Substitutions in an antibody Fv against a PTS EIIB domain

The target is a PTS EIIB type-3 domain-containing protein from Bacillota.

Target sequence: MKEVLLLCNAGMSSSMIAKKITELLQKKGEDINVTSTTAMANESLFDEKHYDLLLISPQVRMLFNDIKKIADQNNSNIAQVTFDAYAPTPIALEKLSKIILENI

Starting Fv: VH: QVQLQESGPGLVKPSQTLSLSCTVSGGSITADFTTWSWIRQYPGKGLEWIGYIDYDGDTIYNPSLKSRITISQHTSENQFSLKLNSVTVADTAVYYCAREQLDVALSSVDVIWGQGTMVTVSS VL: QSVLTQPPSASGSPGQSVTISCTGTSSDVGGYWVVSWYQHHPGKAPKLIISENSKRQSGVPDRFSGSKSGNTASLTVSGLQAEDEAEYYCSSWIDNATLVFGGGTKLTVL

Predicted starting complex, target first:
Amino acid sequence: MKEVLLLCNAGMSSSMIAKKITELLQKKGEDINVTSTTAMANESLFDEKHYDLLLISPQVRMLFNDIKKIADQNNSNIAQVTFDAYAPTPIALEKLSKIILENI
Amino acid sequence: QVQLQESGPGLVKPSQTLSLSCTVSGGSITADFTTWSWIRQYPGKGLEWIGYIDYDGDTIYNPSLKSRITISQHTSENQFSLKLNSVTVADTAVYYCAREQLDVALSSVDVIWGQGTMVTVSS
Amino acid sequence: QSVLTQPPSASGSPGQSVTISCTGTSSDVGGYWVVSWYQHHPGKAPKLIISENSKRQSGVPDRFSGSKSGNTASLTVSGLQAEDEAEYYCSSWIDNATLVFGGGTKLTVL
Repeated sequence: MKEVLLLCNAGMSSSMIAKKITELLQKKGEDINVTSTTAMANESLFDEKHYDLLLISPQVRMLFNDIKKIADQNNSNIAQVTFDAYAPTPIALEKLSKIILENI
Repeated sequence: QVQLQESGPGLVKPSQTLSLSCTVSGGSITADFTTWSWIRQYPGKGLEWIGYIDYDGDTIYNPSLKSRITISQHTSENQFSLKLNSVTVADTAVYYCAREQLDVALSSVDVIWGQGTMVTVSS
Repeated sequence: QSVLTQPPSASGSPGQSVTISCTGTSSDVGGYWVVSWYQHHPGKAPKLIISENSKRQSGVPDRFSGSKSGNTASLTVSGLQAEDEAEYYCSSWIDNATLVFGGGTKLTVL
């Protein structure tokens, strides 16, 4: 099972998005789990486990380059989520699934 | 083919609660990866999104209306509903329900609206 | 004033092209707006015709096209036909939870 971490600001919608995108990926036959946490640009992102892909939410896009350095050091891919893919709606979830599959 | 039909009173008095139902035919209210929305159109003006409830029962409401809105699923009747509390003349509008659904196999999204129902708020 | 701005009306003769604008605020400059367009014939259900700024929905004629430049999204209807007479609305998700619509444009085919 591949692990994806969605990095966001503090907000309830990110856990909702993580839950729904995991359901969608598994419905598509993909063995991918998405969880979310508050974005931080430090090595503690990998303290608990390895992530195959980090997703940067639109609200924390300014952290992309700093987190990319950490992702590179931990052999993890990274992708930026655009606003049109960052909502719990069917249209946005479909776009988010494509971002994940193209970058994992 | 899925169809949506709004129903409810055409006339509501100020300060009362507006209650509307959307009946779903040709499909299920519990279909996966589906949102069920309410939208309204003011007389001679544009559209305003009210909110939605999704297949998991999660709701998101327009912040400007959030304190007055309840959207609920009624699975046994294959319906979802809108309650809008404490109405005023400003709530006079055509009310639409809508479905947004992802077909996972086809990777495509389909959007269907009902025909709308007029609600007048007047003494 | 968080709504998207559209002209209240537009018109053209059959066979001509008409462009309807949808303008957001300067706080949205930089590509965070993803605009959809709806066609609404009076007495009928609204229909999504363009999503993702420019993606035509299934069954929508090629003469409908969408684009975005700076703060303004545009719907262009080329080769105008009588059935194109309708109200047209732009919409966007302007954060991760709020859907907004433009004020609508009444398109008249002369």

Nothing here is measured: all structures and effects on binding are computed. Numbering is sequential per chain, with H: and L: marking the binder's heavy and light chains and target residues unprefixed.

Design 1 is H:p.Phe33His + H:p.Asp58Pro + L:p.Tyr32His. H:Phe33 lies against Glu23, Leu24 and Lys27, H:Asp58 touches Met16 and pairs with Lys20, and L:Tyr32 meets Arg61 and Phe83. The predicted hold on the target loosens sharply, so the start remains the incumbent. No reliable pose emerges, and the blame cannot be divided.

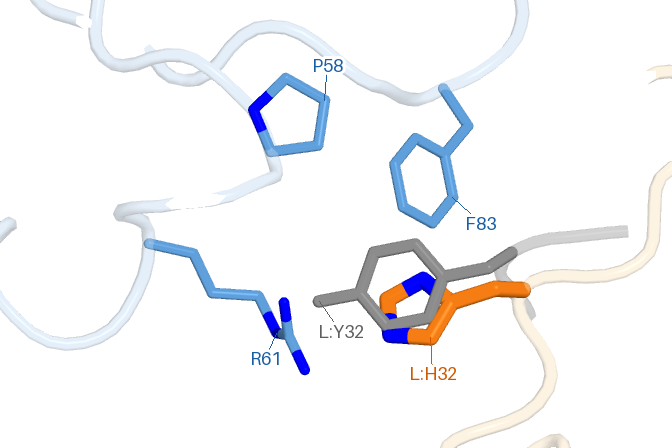
L:p.Tyr32His overlaid on the earlier pose near Pro58, Arg61 and Phe83, with the old side chain gray, the new one orange and target residues blue. Here and below, any dashes link polar atoms that lie close in one sampled model; the discussion ignores those that don't recur across predictions.

Design 2 is H:p.Asp56Val + H:p.Val104Ile + L:p.Tyr32Met. H:Asp56 forms salt bridges with Lys19 and Lys20 but sits near the like-charged Glu23. H:Val104 rests on Leu24 and Lys27, and L:Tyr32 hydrogen-bonds to Arg61. Predicted binding drops. The new heavy-chain residues only graze the target and L:Met32 finds no stable partner, so lost pairing and packing probably add up.

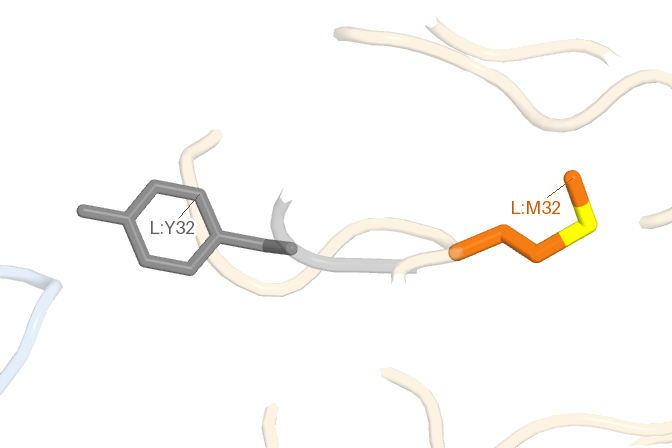
L:p.Tyr32Met, with the old binder overlaid on the new pose and no target residue close enough to draw.

Design 3 is H:p.Leu102Tyr, at a CDR-H3 leucine nestled among Leu24, Pro90 and Glu94. The complex is expected to form far less readily. There is no trustworthy pose, but a rigid ring with a hydroxyl may be too bulky for this spot.

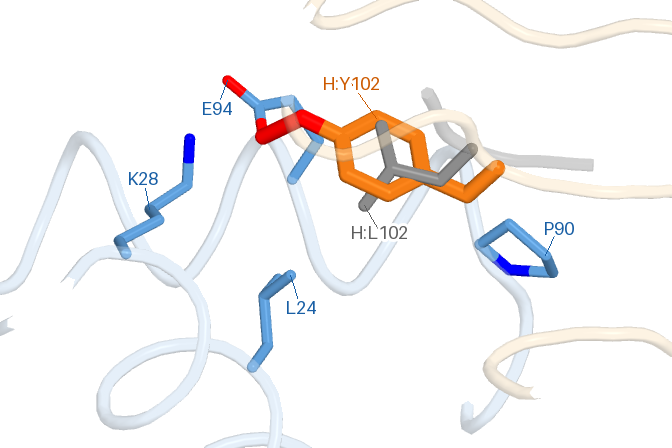
H:p.Leu102Tyr with Leu24, Lys28, Pro90 and Glu94.

Design 4 is H:p.Thr35Val + H:p.Tyr52Trp, whose original residues touch Pro90 and Thr89 respectively. The pair is predicted to make the Fv bind about as well as before, and the incumbent stays. Valine, similar in shape to threonine, keeps Pro90, while tryptophan shifts to Pro88, apparently an even trade.

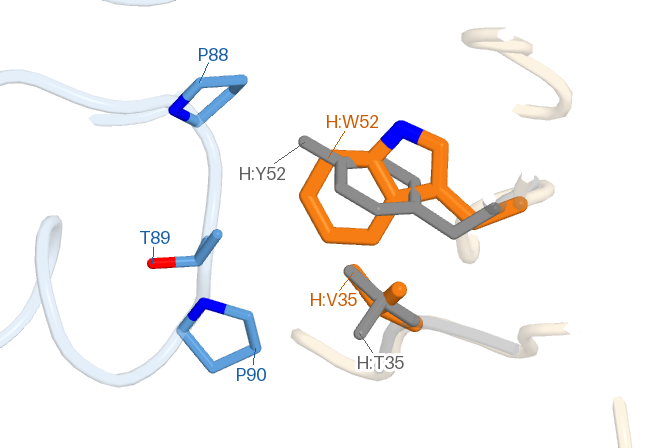
H:p.Tyr52Trp and H:p.Thr35Val with Pro88, Thr89 and Pro90.

Design 5 is H:p.Phe33Tyr + H:p.Glu100Arg + L:p.Val34Ile. H:Phe33 covers the helix around Leu24, H:Glu100 contacts Pro90 and Ile91 and hydrogen-bonds to the Ile91 backbone, and L:Val34 touches Asp84. This is probably a much weaker binder than the incumbent, by prediction. No dependable pose results. Arginine cannot accept a hydrogen bond as glutamate does, though either other substitution could be responsible.

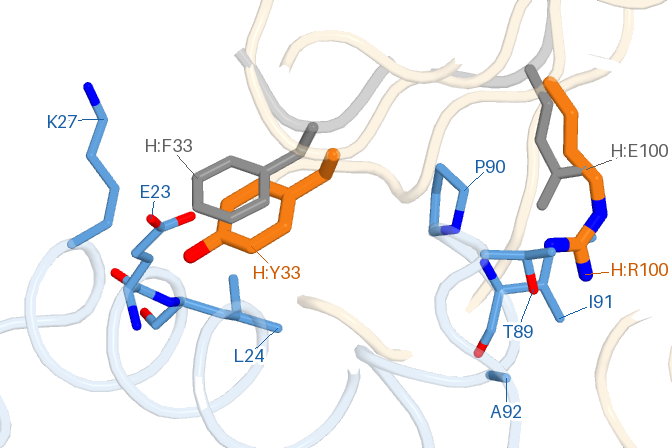
H:p.Phe33Tyr and H:p.Glu100Arg overlaid on the earlier pose, near Glu23, Leu24, Lys27 and Thr89 to Ala92.

Design 6 is H:p.Asp58Met + H:p.Glu100Arg + L:p.Glu52Arg. These three acids engage Lys20, the Ile91 backbone and Lys95 respectively. The modelled grip loosens greatly, leaving no credible pose. Removing two salt-bridge partners and adding positive charge plausibly suits this lysine-rich face poorly.

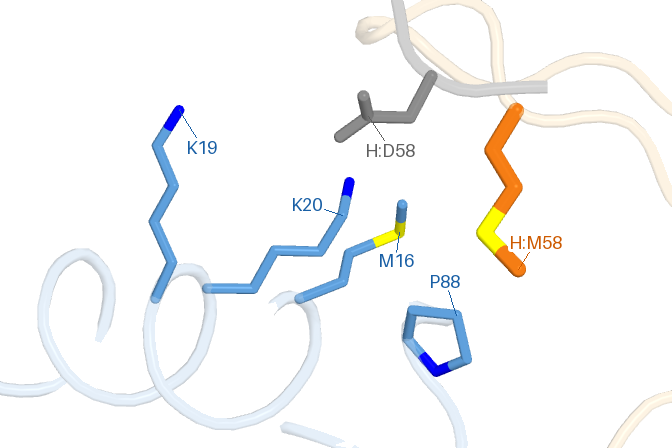
H:p.Asp58Met with Met16, Lys19, Lys20 and Pro88.

Design 7 is L:p.Tyr32Val + L:p.Asn96Gln. The CDR-L1 tyrosine contacts Arg61 and Phe83, and the CDR-L3 asparagine touches Tyr86. Computed binding stays about level, and neither is kept. L:Val32 sits against Pro58, Arg61, Gln80 and Phe83, with a main-chain hydrogen bond to Phe83, while L:Gln96 just brushes Ser13 and Gln59. Gains and losses seem to cancel, suggesting L:32 need not be aromatic.

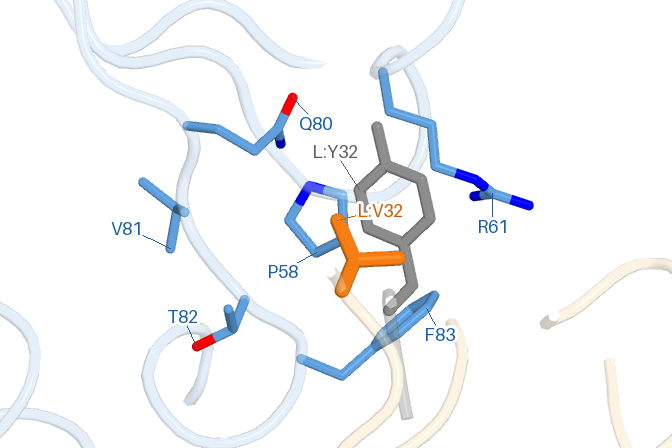
L:p.Tyr32Val near Pro58, Arg61 and Gln80 to Phe83, with the old binder overlaid on the new pose.

Design 8 is H:p.Phe33Thr + H:p.Asp58Asn + H:p.Leu102Ile. H:Phe33 and H:Leu102 both touch Leu24, and H:Asp58 pairs with Lys20. The complex is predicted to form much less readily. Without a reliable pose, one can only suspect the combined loss of a ring, a charge and leucine's shape.

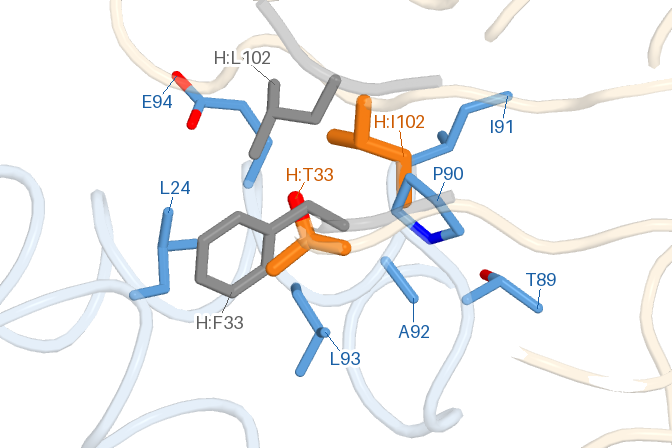
H:p.Phe33Thr and H:p.Leu102Ile overlaid on the earlier pose, near Leu24 and Thr89 to Glu94.

Design 9 is H:p.Phe33Asp + H:p.Tyr55Val + H:p.Gln101His. H:Phe33 spans Glu23, Leu24 and Lys27, H:Tyr55 hydrogen-bonds to Glu23, and H:Gln101 grazes Pro90. Together they make the Fv bind worse in the model. H:Asp33 only skims Pro90, the other two make no lasting contact, and H:Val104 loses Leu24. Uncovering this helix is the likely cost.

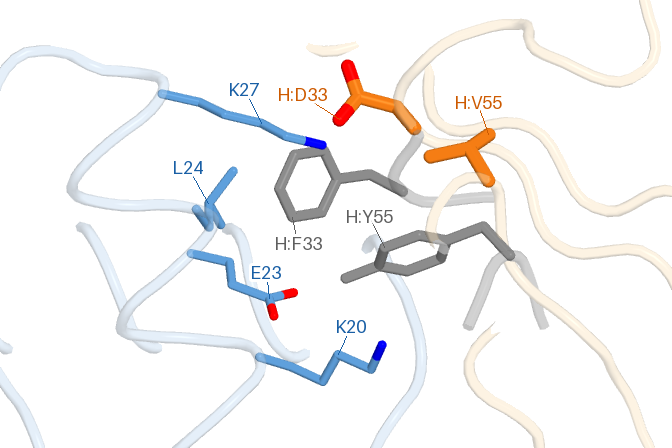
H:p.Phe33Asp and H:p.Tyr55Val with Lys20, Glu23, Leu24 and Lys27.

Design 10 is H:p.Thr35Ile, at the CDR-H1 threonine resting on Pro90. It is predicted to be a stronger binder and becomes the incumbent. Isoleucine keeps Pro90, and its larger nonpolar surface may fit the proline ring better. Elsewhere, L:Tyr32 and L:Trp33 gain Asp84, while L:Tyr32 loses Phe83 and H:Glu100 loses Pro90 and its backbone hydrogen bond, so contacts alone do not explain the gain.

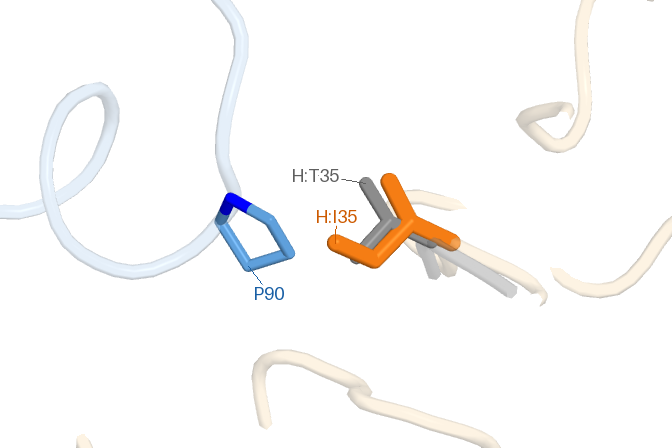
H:p.Thr35Ile with Pro90.

Design 11 is L:p.Tyr32Asp + L:p.Trp33Tyr. In the new incumbent, L:Tyr32 touches Thr82 and Asp84, and L:Trp33 touches Phe83 and Asp84. The predicted hold tightens, and both are carried forward. L:Asp32 forms a salt bridge with Arg61 and contacts Thr82 and Phe83, while L:Tyr33 keeps Phe83. H:Ile35 also reaches Thr89. The new charge pair is an appealing explanation, but neither substitution is tested alone.

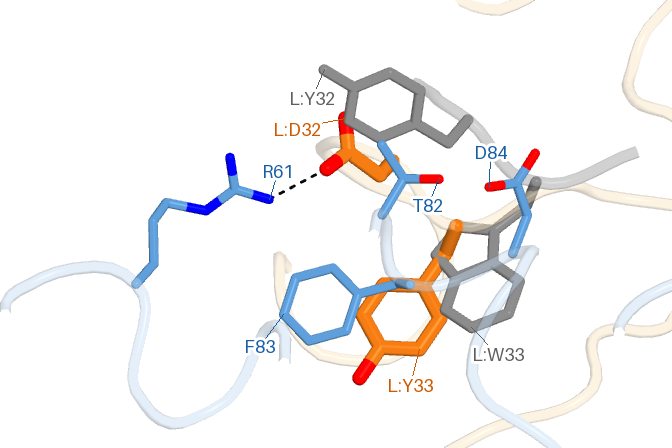
L:p.Tyr32Asp and L:p.Trp33Tyr with Arg61, Thr82, Phe83 and Asp84.

Design 12 is H:p.Phe33Tyr by itself, adding a hydroxyl to the ring lying on Glu23, Leu24 and Lys27. Predicted binding falls steeply. Tyrosine retains Leu24 and Lys27 and even hydrogen-bonds to the Glu23 backbone, but H:Asp58 loses packing against Lys20 and H:Val104 against Lys27. Accommodating the hydroxyl may displace neighbours, although these small shifts hardly account for so large a drop.

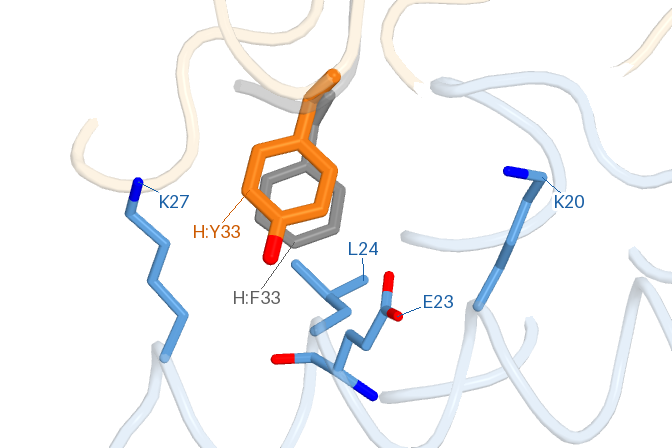
H:p.Phe33Tyr with Lys20, Glu23, Leu24 and Lys27.

Design 13 is H:p.Asp56Gln + H:p.Val111Tyr + L:p.Trp93Ala. H:Asp56 now pairs with Lys20 while still close to Glu23, H:Val111 has no stable contact, and L:Trp93 touches Thr89. The complex is expected to form more readily, and all three enter the incumbent. H:Gln56 hydrogen-bonds to both Lys20 and Glu23, H:Tyr111 grazes Ile91, and L:Ala93 makes no steady contact. A neutral amide plausibly relieves repulsion while serving both charges, though the credit belongs to the set.

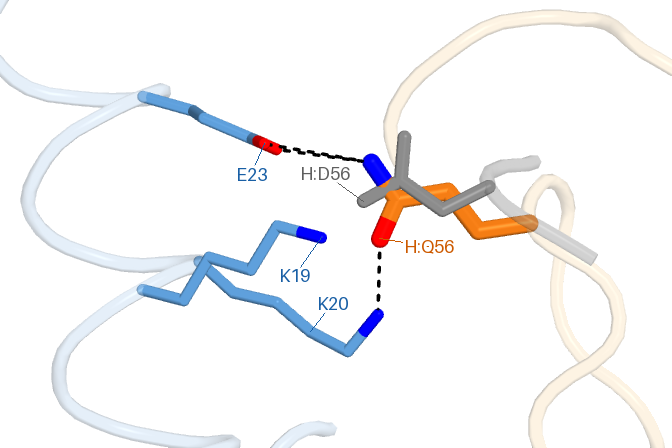
H:p.Asp56Gln with Lys19, Lys20 and Glu23.

Design 14 is H:p.Gln56Glu + H:p.Ile60Asn + L:p.Tyr33Phe. H:Gln56 bridges Lys20 and Glu23, H:Ile60 touches Pro88, and L:Tyr33 touches Phe83. These make little difference to modelled binding and are not retained. H:Glu56 forms salt bridges with Lys19 and Lys20 but again faces Glu23, H:Asn60 lets go of Pro88, and L:Phe33 keeps Phe83. New hydrogen bonds elsewhere, to Lys28 and Gln59, may offset the losses. An acid at H:56 thus seems tolerable in this company.

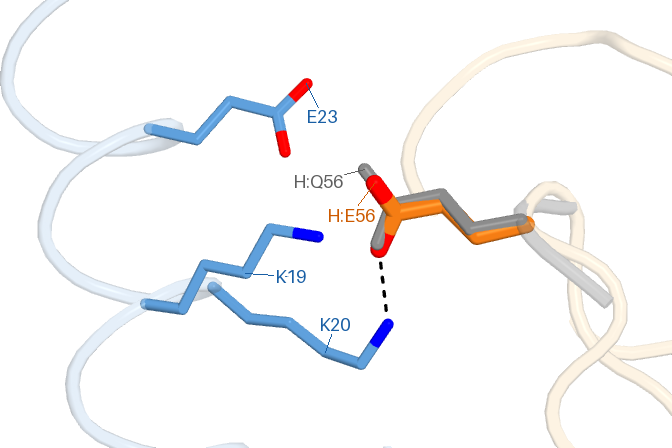
H:p.Gln56Glu with Lys19, Lys20 and Glu23.

Design 15 is H:p.Val104Glu, at the CDR-H3 valine against Leu24 and Lys27. The prediction is a far weaker binder than the incumbent, with no convincing pose. Despite the nearby lysines, this site probably needs nonpolar contact, since burying a carboxylate against leucine is costly.

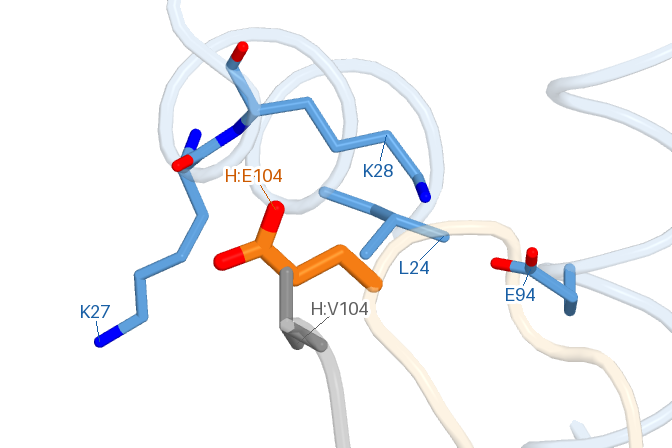
H:p.Val104Glu overlaid on the earlier pose, near Leu24, Lys27, Lys28 and Glu94.

Design 16 is H:p.Val109Met, where valine touches Ile91. The computed hold is essentially unchanged, so valine stays. Methionine reaches both Pro90 and Ile91, but H:Leu102 loses Pro90, suggesting that packing is merely redistributed.

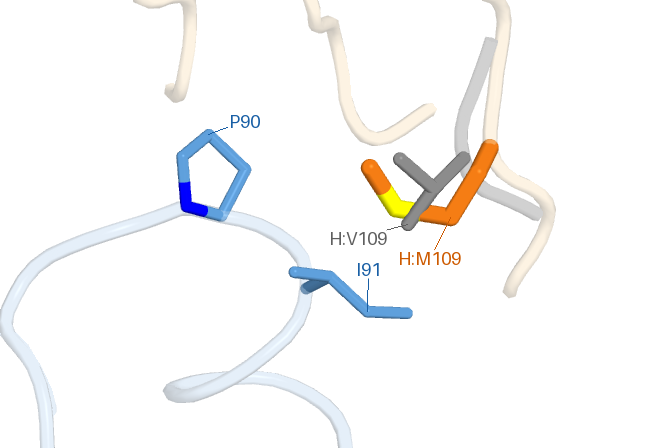
H:p.Val109Met with Pro90 and Ile91.

Design 17 is H:p.Ile60Val + L:p.Glu52Tyr. H:Ile60 rests on Pro88, and L:Glu52 lies along Lys95 and forms a salt bridge with it. Predicted binding drops heavily, and no reliable pose is found. Since design 14 tolerates losing the Pro88 contact, replacing the Lys95 partner is the likelier cause, though it is not isolated.

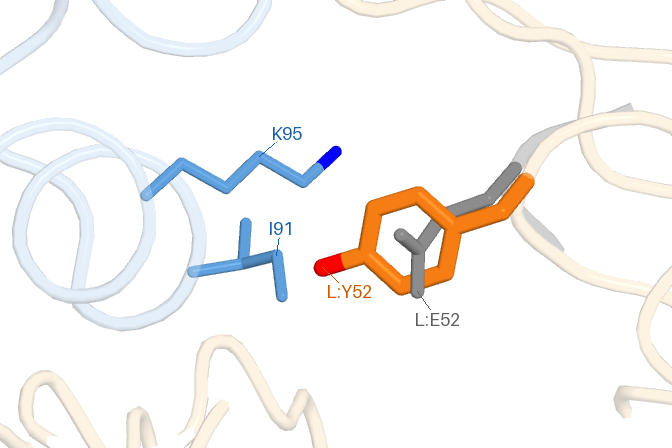
L:p.Glu52Tyr overlaid on the earlier pose, near Ile91 and Lys95.

The overall best is design 13, predicted to bind far better than the start, with a confidently modelled interface. It carries H:p.Thr35Ile + H:p.Asp56Gln + H:p.Val111Tyr + L:p.Tyr32Asp + L:p.Trp33Tyr + L:p.Trp93Ala.

Final Fv: VH: QVQLQESGPGLVKPSQTLSLSCTVSGGSITADFTIWSWIRQYPGKGLEWIGYIDYQGDTIYNPSLKSRITISQHTSENQFSLKLNSVTVADTAVYYCAREQLDVALSSVDYIWGQGTMVTVSS VL: QSVLTQPPSASGSPGQSVTISCTGTSSDVGGDYVVSWYQHHPGKAPKLIISENSKRQSGVPDRFSGSKSGNTASLTVSGLQAEDEAEYYCSSAIDNATLVFGGGTKLTVL

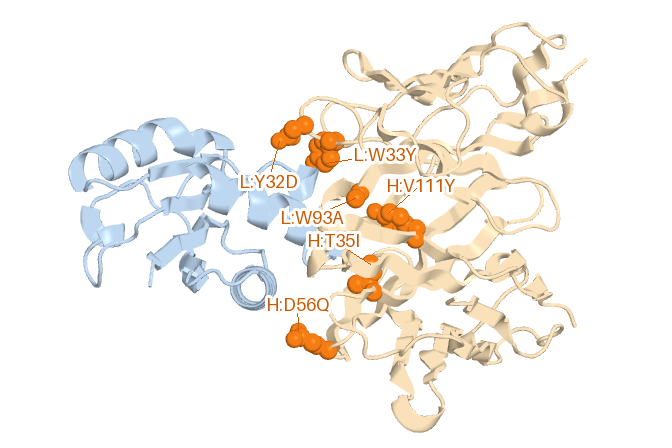
The final complex, target pale blue and binder pale orange, with side chains that differ from the start as orange spheres.

The predictions favor a closely fitted nonpolar centre. H:Phe33, H:Leu102 and H:Val104 gather around Leu24, and a single substitution at each is very costly in the model. The neighbouring Thr89 to Ile91 stretch takes aliphatic side chains, with isoleucine preferred over threonine at H:35 and valine or methionine serving at H:109, while H:Glu100 bonds to the Ile91 backbone.

Around that centre, the predictions favor acids facing the target's basic residues: H:Asp32 at Lys27, H:Asp54 and H:Asp58 at Lys20, L:Glu52 at Lys95 and L:Asp32 at Arg61. Glutamine suits H:56, between Lys20 and Glu23, and an aromatic L:33 covers Phe83. Avoid tyrosine at H:33 or H:102 and glutamate at H:104. Be wary, too, of replacing H:Asp58, H:Glu100 or L:Glu52: every design doing so is predicted to bind far worse, although each also carries other substitutions.